Substitutions in an antibody Fv modelled against a Halanaerobium helix-turn-helix protein

The starting design was an antibody Fv set against a helix-turn-helix domain-containing protein from Halanaerobium. All structures and binding changes described here came from computation, with none measured in the lab. Residues are numbered sequentially along each chain, not by an antibody numbering scheme.

Target: MGLIEKIADDLDKLNKKIDKLAVEKSVAAAESKFKDKEGLKDFEAAEYLGVSKSSILRHKEQLPHAYLGNRLIFPKSALRKWLTEKSIENVDQKVIEKDGYKIRKLD

Starting design: VH: QVQLVQSGAEVKKPGSSVKVSCEASGVTFSDSAFSWVRQAPGQGLEWMGGIILISGTTNYAQKFQGRVTITADGLTSTVYMELSRLRSEDTAVYFCARMITLGGPFPLGMLIWGQGTMVTVSA VL: DIQMTQSPSSLSASVGDRVTITCRASQSISKQLNWYQQKPGKAPSLLIFSVLFMISGVPSRFSGSGSGTDFTLTISSLQPEDFATYYCQQSWDYPWTFGQGTKVEIK

This is the structural model for those sequences.
Amino acid sequence: MGLIEKIADDLDKLNKKIDKLAVEKSVAAAESKFKDKEGLKDFEAAEYLGVSKSSILRHKEQLPHAYLGNRLIFPKSALRKWLTEKSIENVDQKVIEKDGYKIRKLD
Amino acid sequence: QVQLVQSGAEVKKPGSSVKVSCEASGVTFSDSAFSWVRQAPGQGLEWMGGIILISGTTNYAQKFQGRVTITADGLTSTVYMELSRLRSEDTAVYFCARMITLGGPFPLGMLIWGQGTMVTVSA
Amino acid sequence: DIQMTQSPSSLSASVGDRVTITCRASQSISKQLNWYQQKPGKAPSLLIFSVLFMISGVPSRFSGSGSGTDFTLTISSLQPEDFATYYCQQSWDYPWTFGQGTKVEIK
Repeated sequence: MGLIEKIADDLDKLNKKIDKLAVEKSVAAAESKFKDKEGLKDFEAAEYLGVSKSSILRHKEQLPHAYLGNRLIFPKSALRKWLTEKSIENVDQKVIEKDGYKIRKLD
Repeated sequence: QVQLVQSGAEVKKPGSSVKVSCEASGVTFSDSAFSWVRQAPGQGLEWMGGIILISGTTNYAQKFQGRVTITADGLTSTVYMELSRLRSEDTAVYFCARMITLGGPFPLGMLIWGQGTMVTVSA
Repeated sequence: DIQMTQSPSSLSASVGDRVTITCRASQSISKQLNWYQQKPGKAPSLLIFSVLFMISGVPSRFSGSGSGTDFTLTISSLQPEDFATYYCQQSWDYPWTFGQGTKVEIK
């Protein structure tokens, strides 16, 4: 647990309907904890993504990040946008059922 | 069958408040996220704000910040939008909409809409 | 806030015509662009979300394209029931914002 491999694995699972209740509840709990905070420190980003702090630091070049002086900051909105883009890119299913609707992926 | 049913039309005086309800059925309410969108007569759509129930997160358009409050009641599966210090420019149809997620916890769009609630603000 | 600009504001076309509506974002929104149809006196209906996903029941004559800042909705062969106002809406960043709308009238 707590690995950048898990971040990549979690993102791959997003395109496989990883809207699984457990993953959604884990991300939702982290989102609630940081609801009023935009600039996340490394350990906060780790909690937000469900990985270890060392994994965040080892793989930071693959994640949205910025420096304020020497302080490493992970903008929460950038992490959200990054996750959302990956989830959309990784949808494999041609047809998805949601809320009684069928949704067709184009292309 | 997923359905959003809104409270009835309201006529309000300037300076007062209005609270519109939106009752959801046919869905797991706690997994839902909702937006409120308004439309003044003859005008376009204007996003007011939203709530993601799993996290309790609310977001409001800057124009309404400080005047709008979006809340939810899980016991009745109802979302509310309250707009305070009403002015004549707040005359509009107010829609609730259930947002869609796909592969993640973050909303992508507004799939299911309530029928709309007309709020008229006049002296 | 991200400004969404639709063009044209209105158009008149004949049944069978190809209709194109454009939407431009004031900054890159990746593919986080949605299209809605609204008929007089009704709530909006979602047609396409995130450029890539079409709601089942939406006729195949509707299609969307674009990424970044420039997006289009195309109706390949306009039908009488397509008389409506169409809105683009970005879901990239809060607050979500709509274009001003495009009214399509049938000649």

Heavy-chain CDR-H2 rested on the target helix bearing Ala28 and Glu31, while CDR-H3 reached from there across a second helix to the region around Asp99. Light-chain CDR-L1 and CDR-L3 met that second helix at Arg80, Lys81 and Glu85, and CDR-L2 formed backbone hydrogen bonds with the target's Lys102, Arg104 and Leu106. This design served as the initial running best.

The heavy-chain R98Y mutant's predicted affinity stayed about level with the running best. In CDR-H3, Arg98 had formed a salt bridge with the target's Asp99. Tyrosine hydrogen-bonded to that aspartate and packed against it, which may have offset the missing charge. Arg98 was retained.

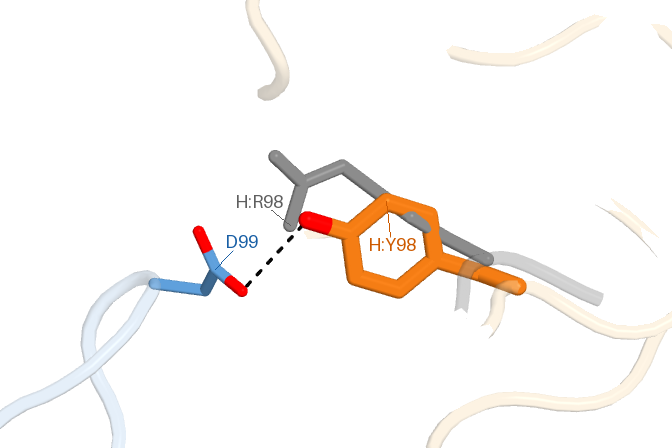
Heavy-chain R98Y beside the target's Asp99, with the old side chain in gray, the new one in orange and target residues in blue. In every panel, a dashed line is a polar contact in that particular model; some don't hold up in repeat predictions, and the text doesn't count them.

With heavy-chain F106L, binding was expected to decrease. Phe106 in CDR-H3 had lain against the target's Val27, Arg80 and Leu83, whereas leucine kept only Arg80. The smaller side chain apparently could not span this patch between helices, and phenylalanine stayed.

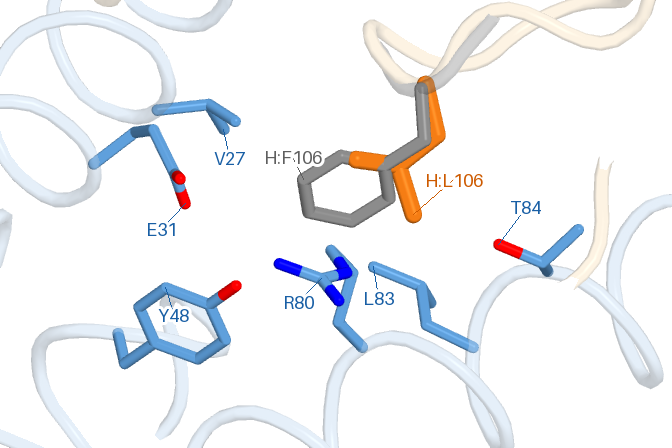
Heavy-chain F106L with the target's Val27, Arg80, Leu83 and nearby residues.

Against the running best, heavy-chain L102V was predicted to be stronger. Leu102 in CDR-H3 had packed on the target's Ile96, while valine only grazed Ile88, Val91 and Ile96. Looser contact does not readily explain a gain, but this mutant became the running best.

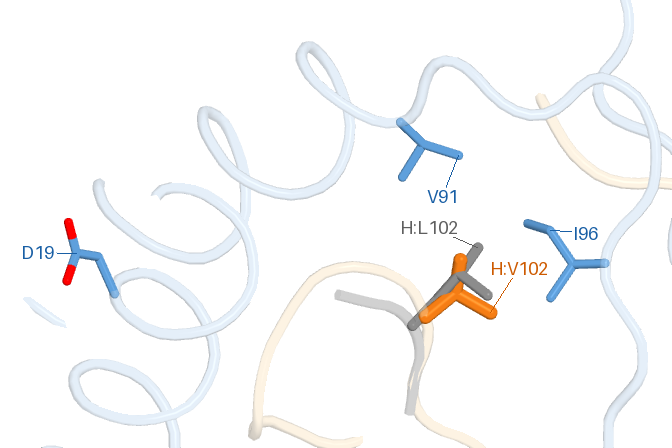
Heavy-chain L102V with the target's Asp19, Val91 and Ile96.

According to the model, heavy-chain I100V probably left recognition intact. Both side chains at this CDR-H3 position packed on the target's Lys98, suggesting that isoleucine's extra methyl group added little. Neighbouring heavy-chain Thr101 lost a hydrogen bond to Lys98 without evident cost. The substitution was not kept.

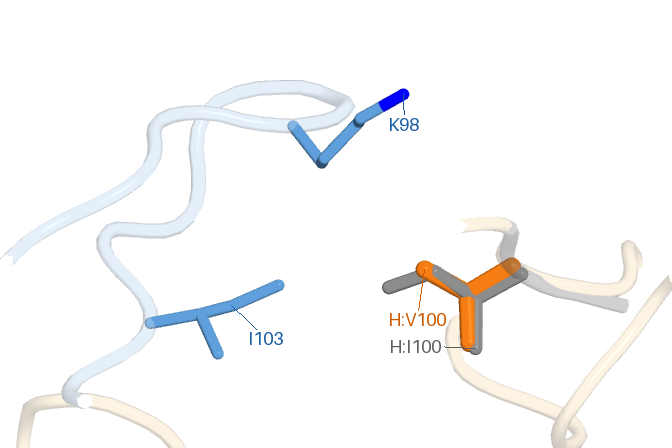
Heavy-chain I100V with the target's Lys98 and Ile103.

When heavy-chain I100V was paired with light-chain W92F, predicted binding held. Valine again packed on the target's Lys98. In CDR-L3, Trp92 had covered the target's Lys81 and Glu85 and made a backbone hydrogen bond to Arg80, while phenylalanine kept only the Lys81 contact. Since I100V alone was neutral, the smaller ring seemed tolerable, perhaps helped by new packing elsewhere. Neither was adopted.

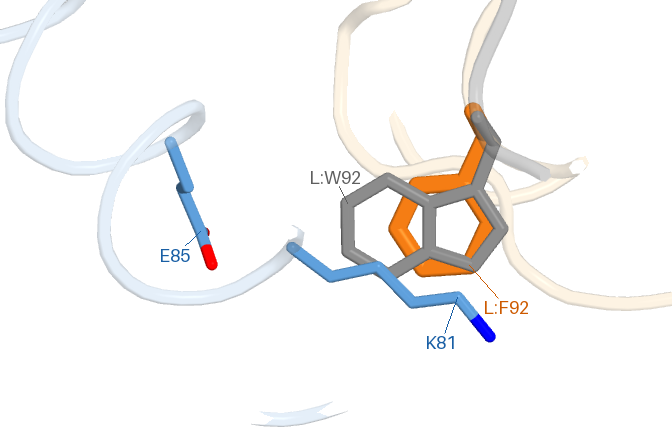
Light-chain W92F with the target's Lys81 and Glu85.

The light-chain D93M mutant was expected to bind less readily. Asp93 in CDR-L3 had formed salt bridges with the target's Arg80 and Lys81. Methionine still packed on Lys81 but offered no charge to this basic pair, a likely reason for the decline. Asp93 remained.

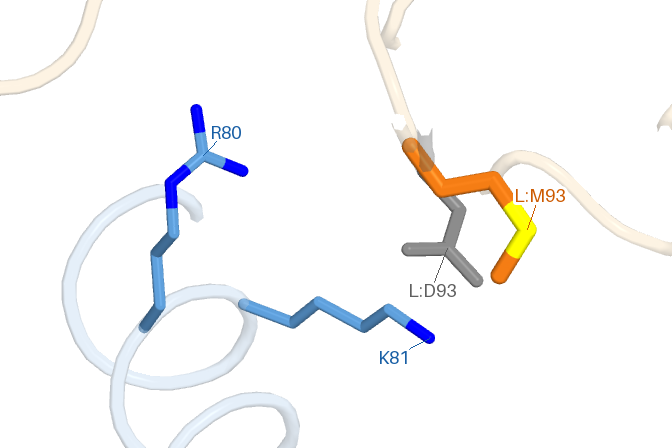
Light-chain D93M with the target's Arg80 and Lys81.

The modelled affinity of light-chain F53L fell below the running best. Phe53 in CDR-L2 had bridged the target's Ile88, Val91, Ile96, Ile103 and Lys105, but leucine reached only Ile103 and Lys105. The ring was probably needed to cover this broad hydrophobic surface, and it was retained.

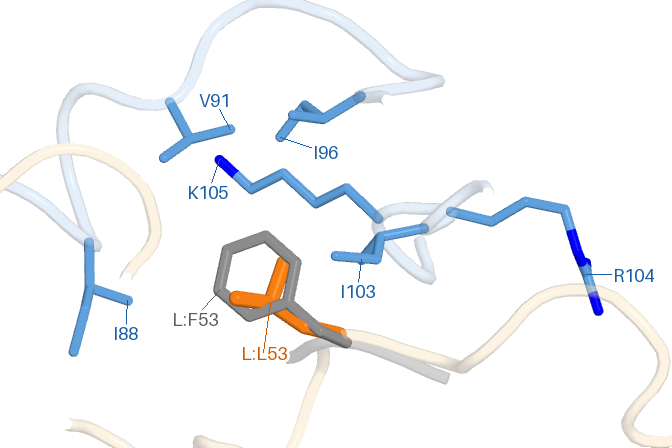
Light-chain F53L with the target's Ile88, Val91, Ile96, Ile103 and Lys105.

With heavy-chain L111F and light-chain L52V together, binding was expected to stay about level. Phenylalanine in CDR-H3 packed on the target's Tyr101, as leucine had. Valine in CDR-L2 preserved the main-chain hydrogen bond with the target's Leu106, an interaction that needs no particular side chain. The pair was not carried forward.

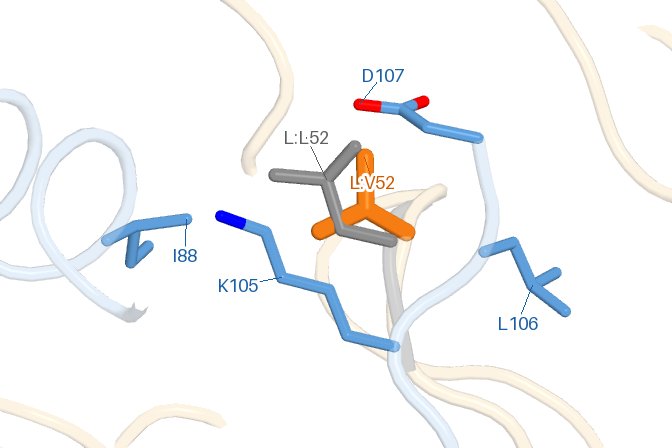
Light-chain L52V with the target's Ile88, Lys105, Leu106 and Asp107.

Heavy-chain S55Y came out stronger than the running best in the prediction. Ser55 in CDR-H2 had touched the target's Glu31 and Ser32. Tyrosine lay across Val27, Ala28 and Glu31, and heavy-chain Pro105 gained contact with the target's Leu83. Covering the nonpolar face of the helix with a ring plausibly explained the gain. This mutant became the running best.

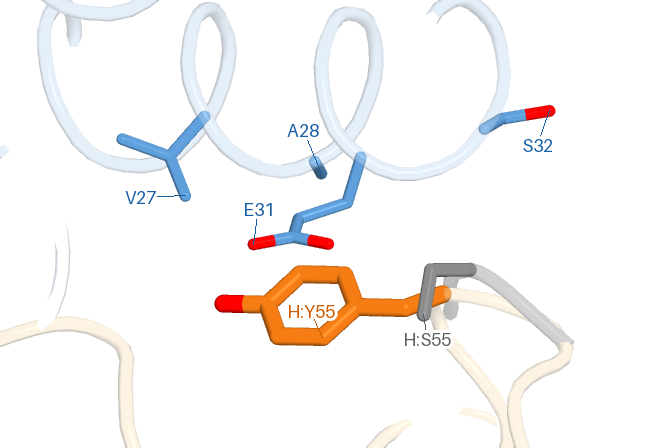
Heavy-chain S55Y with the target's Val27, Ala28, Glu31 and Ser32.

In the model, heavy-chain G103L with L111G probably enhanced recognition. Within CDR-H3, Gly103 had skimmed the target's Ser87 and Val91, and leucine added faint contact with Lys20 and Ile96. Glycine at 111 gave up most of leucine's contact with the target's Tyr101. Elsewhere, heavy-chain Tyr55 shifted from the target's Glu31 to Glu24, Thr57 took up Glu31, and Arg98 added a hydrogen bond to the backbone of the target's Asp99. The interface may have settled differently, though neither substitution could be credited alone. Both entered the running best.

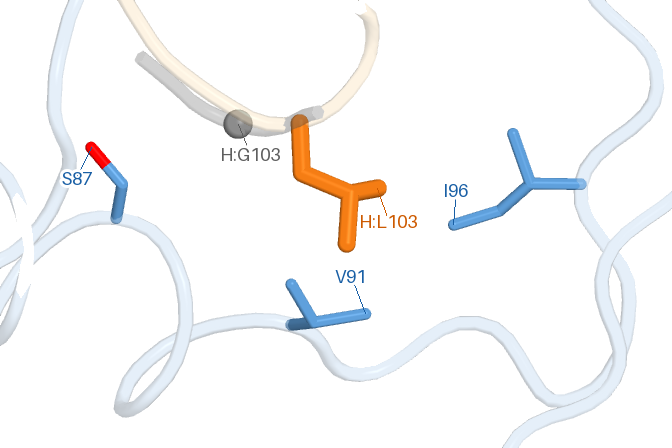
Heavy-chain G103L with the target's Ser87, Val91 and Ile96.

For heavy-chain Y55H, predicted binding worsened sharply. Tyr55 had packed on the target's Glu24, Val27 and Ala28, whereas histidine met Ala28 and Glu31. The smaller, more polar ring probably covered the helix less well, and the distant salt bridge from heavy-chain Arg98 to the target's Asp99 also disappeared. Tyrosine stayed.

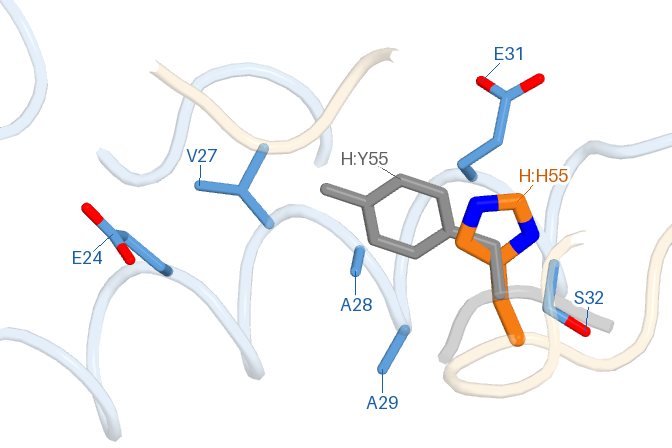
Heavy-chain Y55H with the target's Glu24, Val27, Ala28, Glu31 and nearby residues.

The light-chain S56V mutant was expected to bind much as before. Valine kept this CDR-L2 position's main-chain hydrogen bond and packing with the target's Lys102, and also touched Ile103 and Arg104. Backbone pairing seemed to matter more here than added side-chain contact. Ser56 was retained.

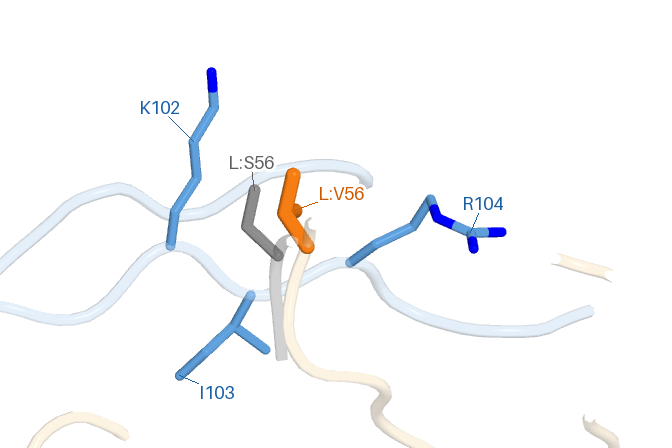
Light-chain S56V with the target's Lys102, Ile103 and Arg104.

The predicted affinity of heavy-chain F106W sank far below the running best. Phe106 now sat among the target's Val27, Tyr48, Arg80 and Leu83. Tryptophan lost Val27 and hydrogen-bonded to Glu31, while heavy-chain Thr57 lost its Glu31 contact and Arg98 its salt bridge. Given leucine's earlier result, the site appeared sized for phenylalanine, which was kept.

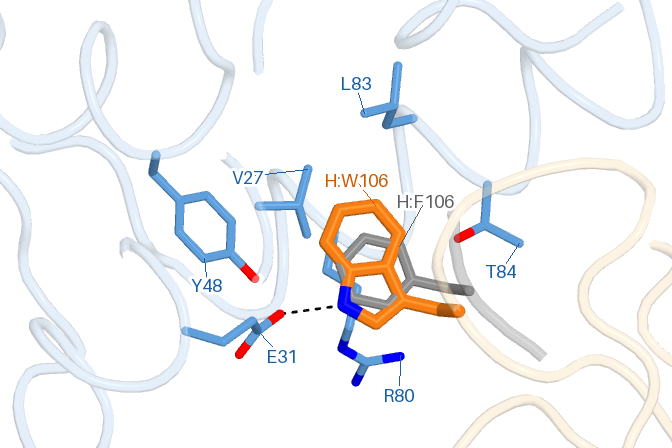
Heavy-chain F106W with the target's Val27, Glu31, Tyr48, Arg80 and Leu83.

With heavy-chain R98F, binding was expected to drop steeply. Arg98 had held the target's Asp99 through both side chain and backbone, whereas phenylalanine packed on Tyr101 instead. Tyrosine had been tolerated, albeit in an earlier background, so the missing ingredient may have been a hydrogen-bond donor for Asp99. Arginine remained.

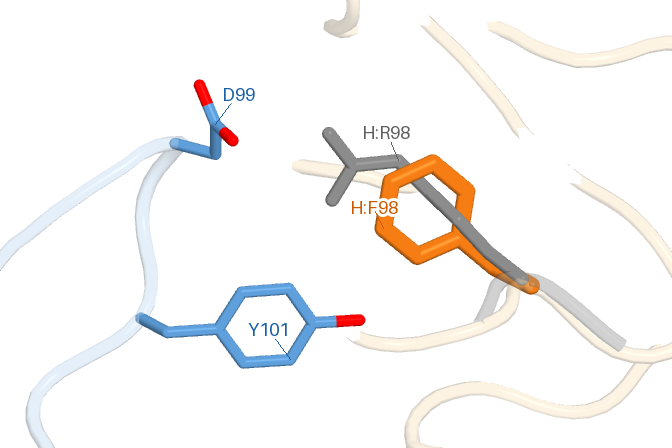
Heavy-chain R98F with the target's Asp99 and Tyr101.

Compared with the running best, heavy-chain T101I was predicted to be weaker. Thr101 in CDR-H3 had by then formed a backbone hydrogen bond with the target's Lys20. Isoleucine lost it and merely brushed Lys20 and Glu24. A larger, nonpolar side chain may have displaced the loop from these charged residues, and it was not adopted.

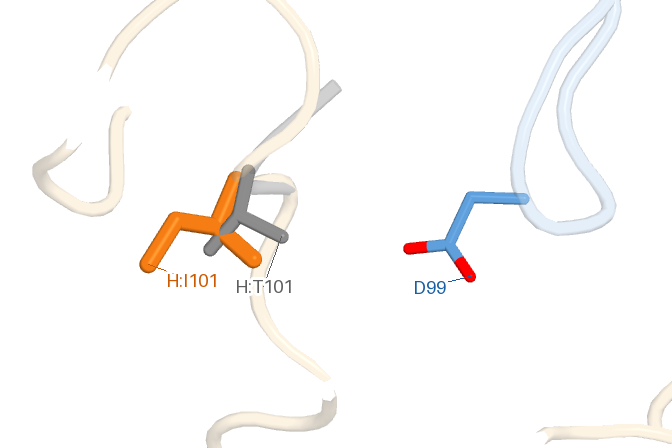
Heavy-chain T101I with the target's Asp99.

According to the model, heavy-chain Y55F with light-chain S30Y probably impaired recognition severely. Phenylalanine kept the target's Val27 and Ala28 but exchanged Glu24 for Glu31. In CDR-L1, Ser30 had hydrogen-bonded to the target's Glu85, whereas tyrosine bonded to Glu89 and packed on Glu85, Ile88 and Glu89. The heavy-chain Arg98 salt bridge was also lost. Either substitution could have been responsible, and neither was kept.

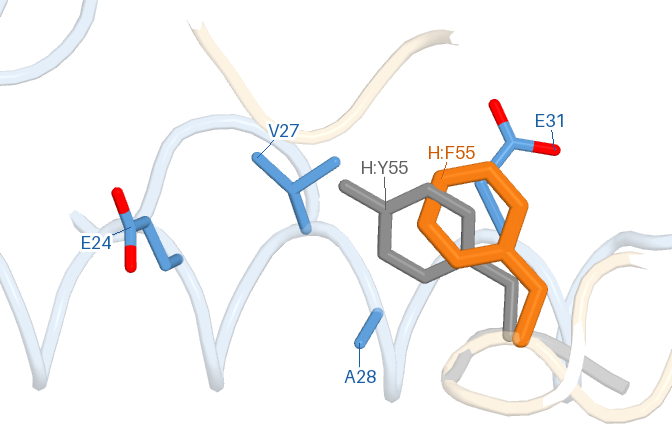
Heavy-chain Y55F with the target's Glu24, Val27, Ala28 and Glu31.

The overall best design carried heavy-chain S55Y, L102V, G103L and L111G with an unchanged light chain. It was predicted to bind far better than the start, through a confidently modelled interface.

Final design: VH: QVQLVQSGAEVKKPGSSVKVSCEASGVTFSDSAFSWVRQAPGQGLEWMGGIILIYGTTNYAQKFQGRVTITADGLTSTVYMELSRLRSEDTAVYFCARMITVLGPFPLGMGIWGQGTMVTVSA VL: DIQMTQSPSSLSASVGDRVTITCRASQSISKQLNWYQQKPGKAPSLLIFSVLFMISGVPSRFSGSGSGTDFTLTISSLQPEDFATYYCQQSWDYPWTFGQGTKVEIK

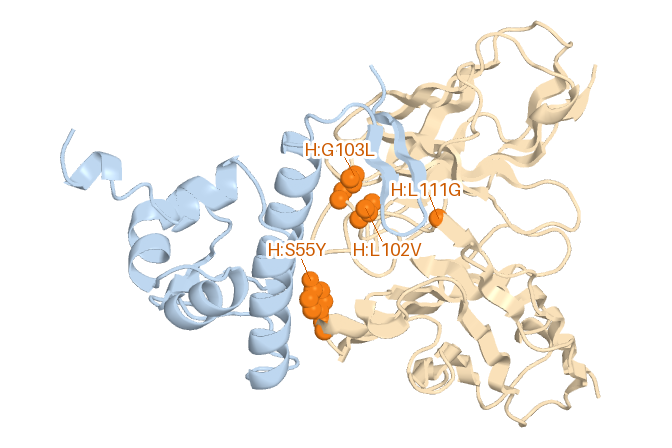
The whole final complex, with the target in pale blue, the binder in pale orange and side chains differing from the start as orange spheres.

For this target, the predictions favored well-fitted aromatic rings: tyrosine at heavy-chain 55 over the target's Glu24, Val27 and Ala28, phenylalanine at heavy-chain 106 between the helices, and phenylalanine at light-chain 53 over the target's Ile88, Val91 and Ile103. They also favored polar partners for exposed charges, namely aspartate at light-chain 93 for the target's Arg80 and Lys81, and a donor such as arginine at heavy-chain 98 for its Asp99. Within CDR-H3, they preferred threonine at 101, valine at 102, and leucine at 103 paired with glycine at 111. Light-chain 52 and 56 bound mainly through their backbones and tolerated valine.

The predictions argued against shrinking either phenylalanine to leucine, enlarging heavy-chain 106 to tryptophan, placing histidine at heavy-chain 55, or combining heavy-chain Y55F with light-chain S30Y. They likewise disfavored nonpolar side chains at light-chain 93 and heavy-chain 98 and 101, where the design faced the target's charged residues.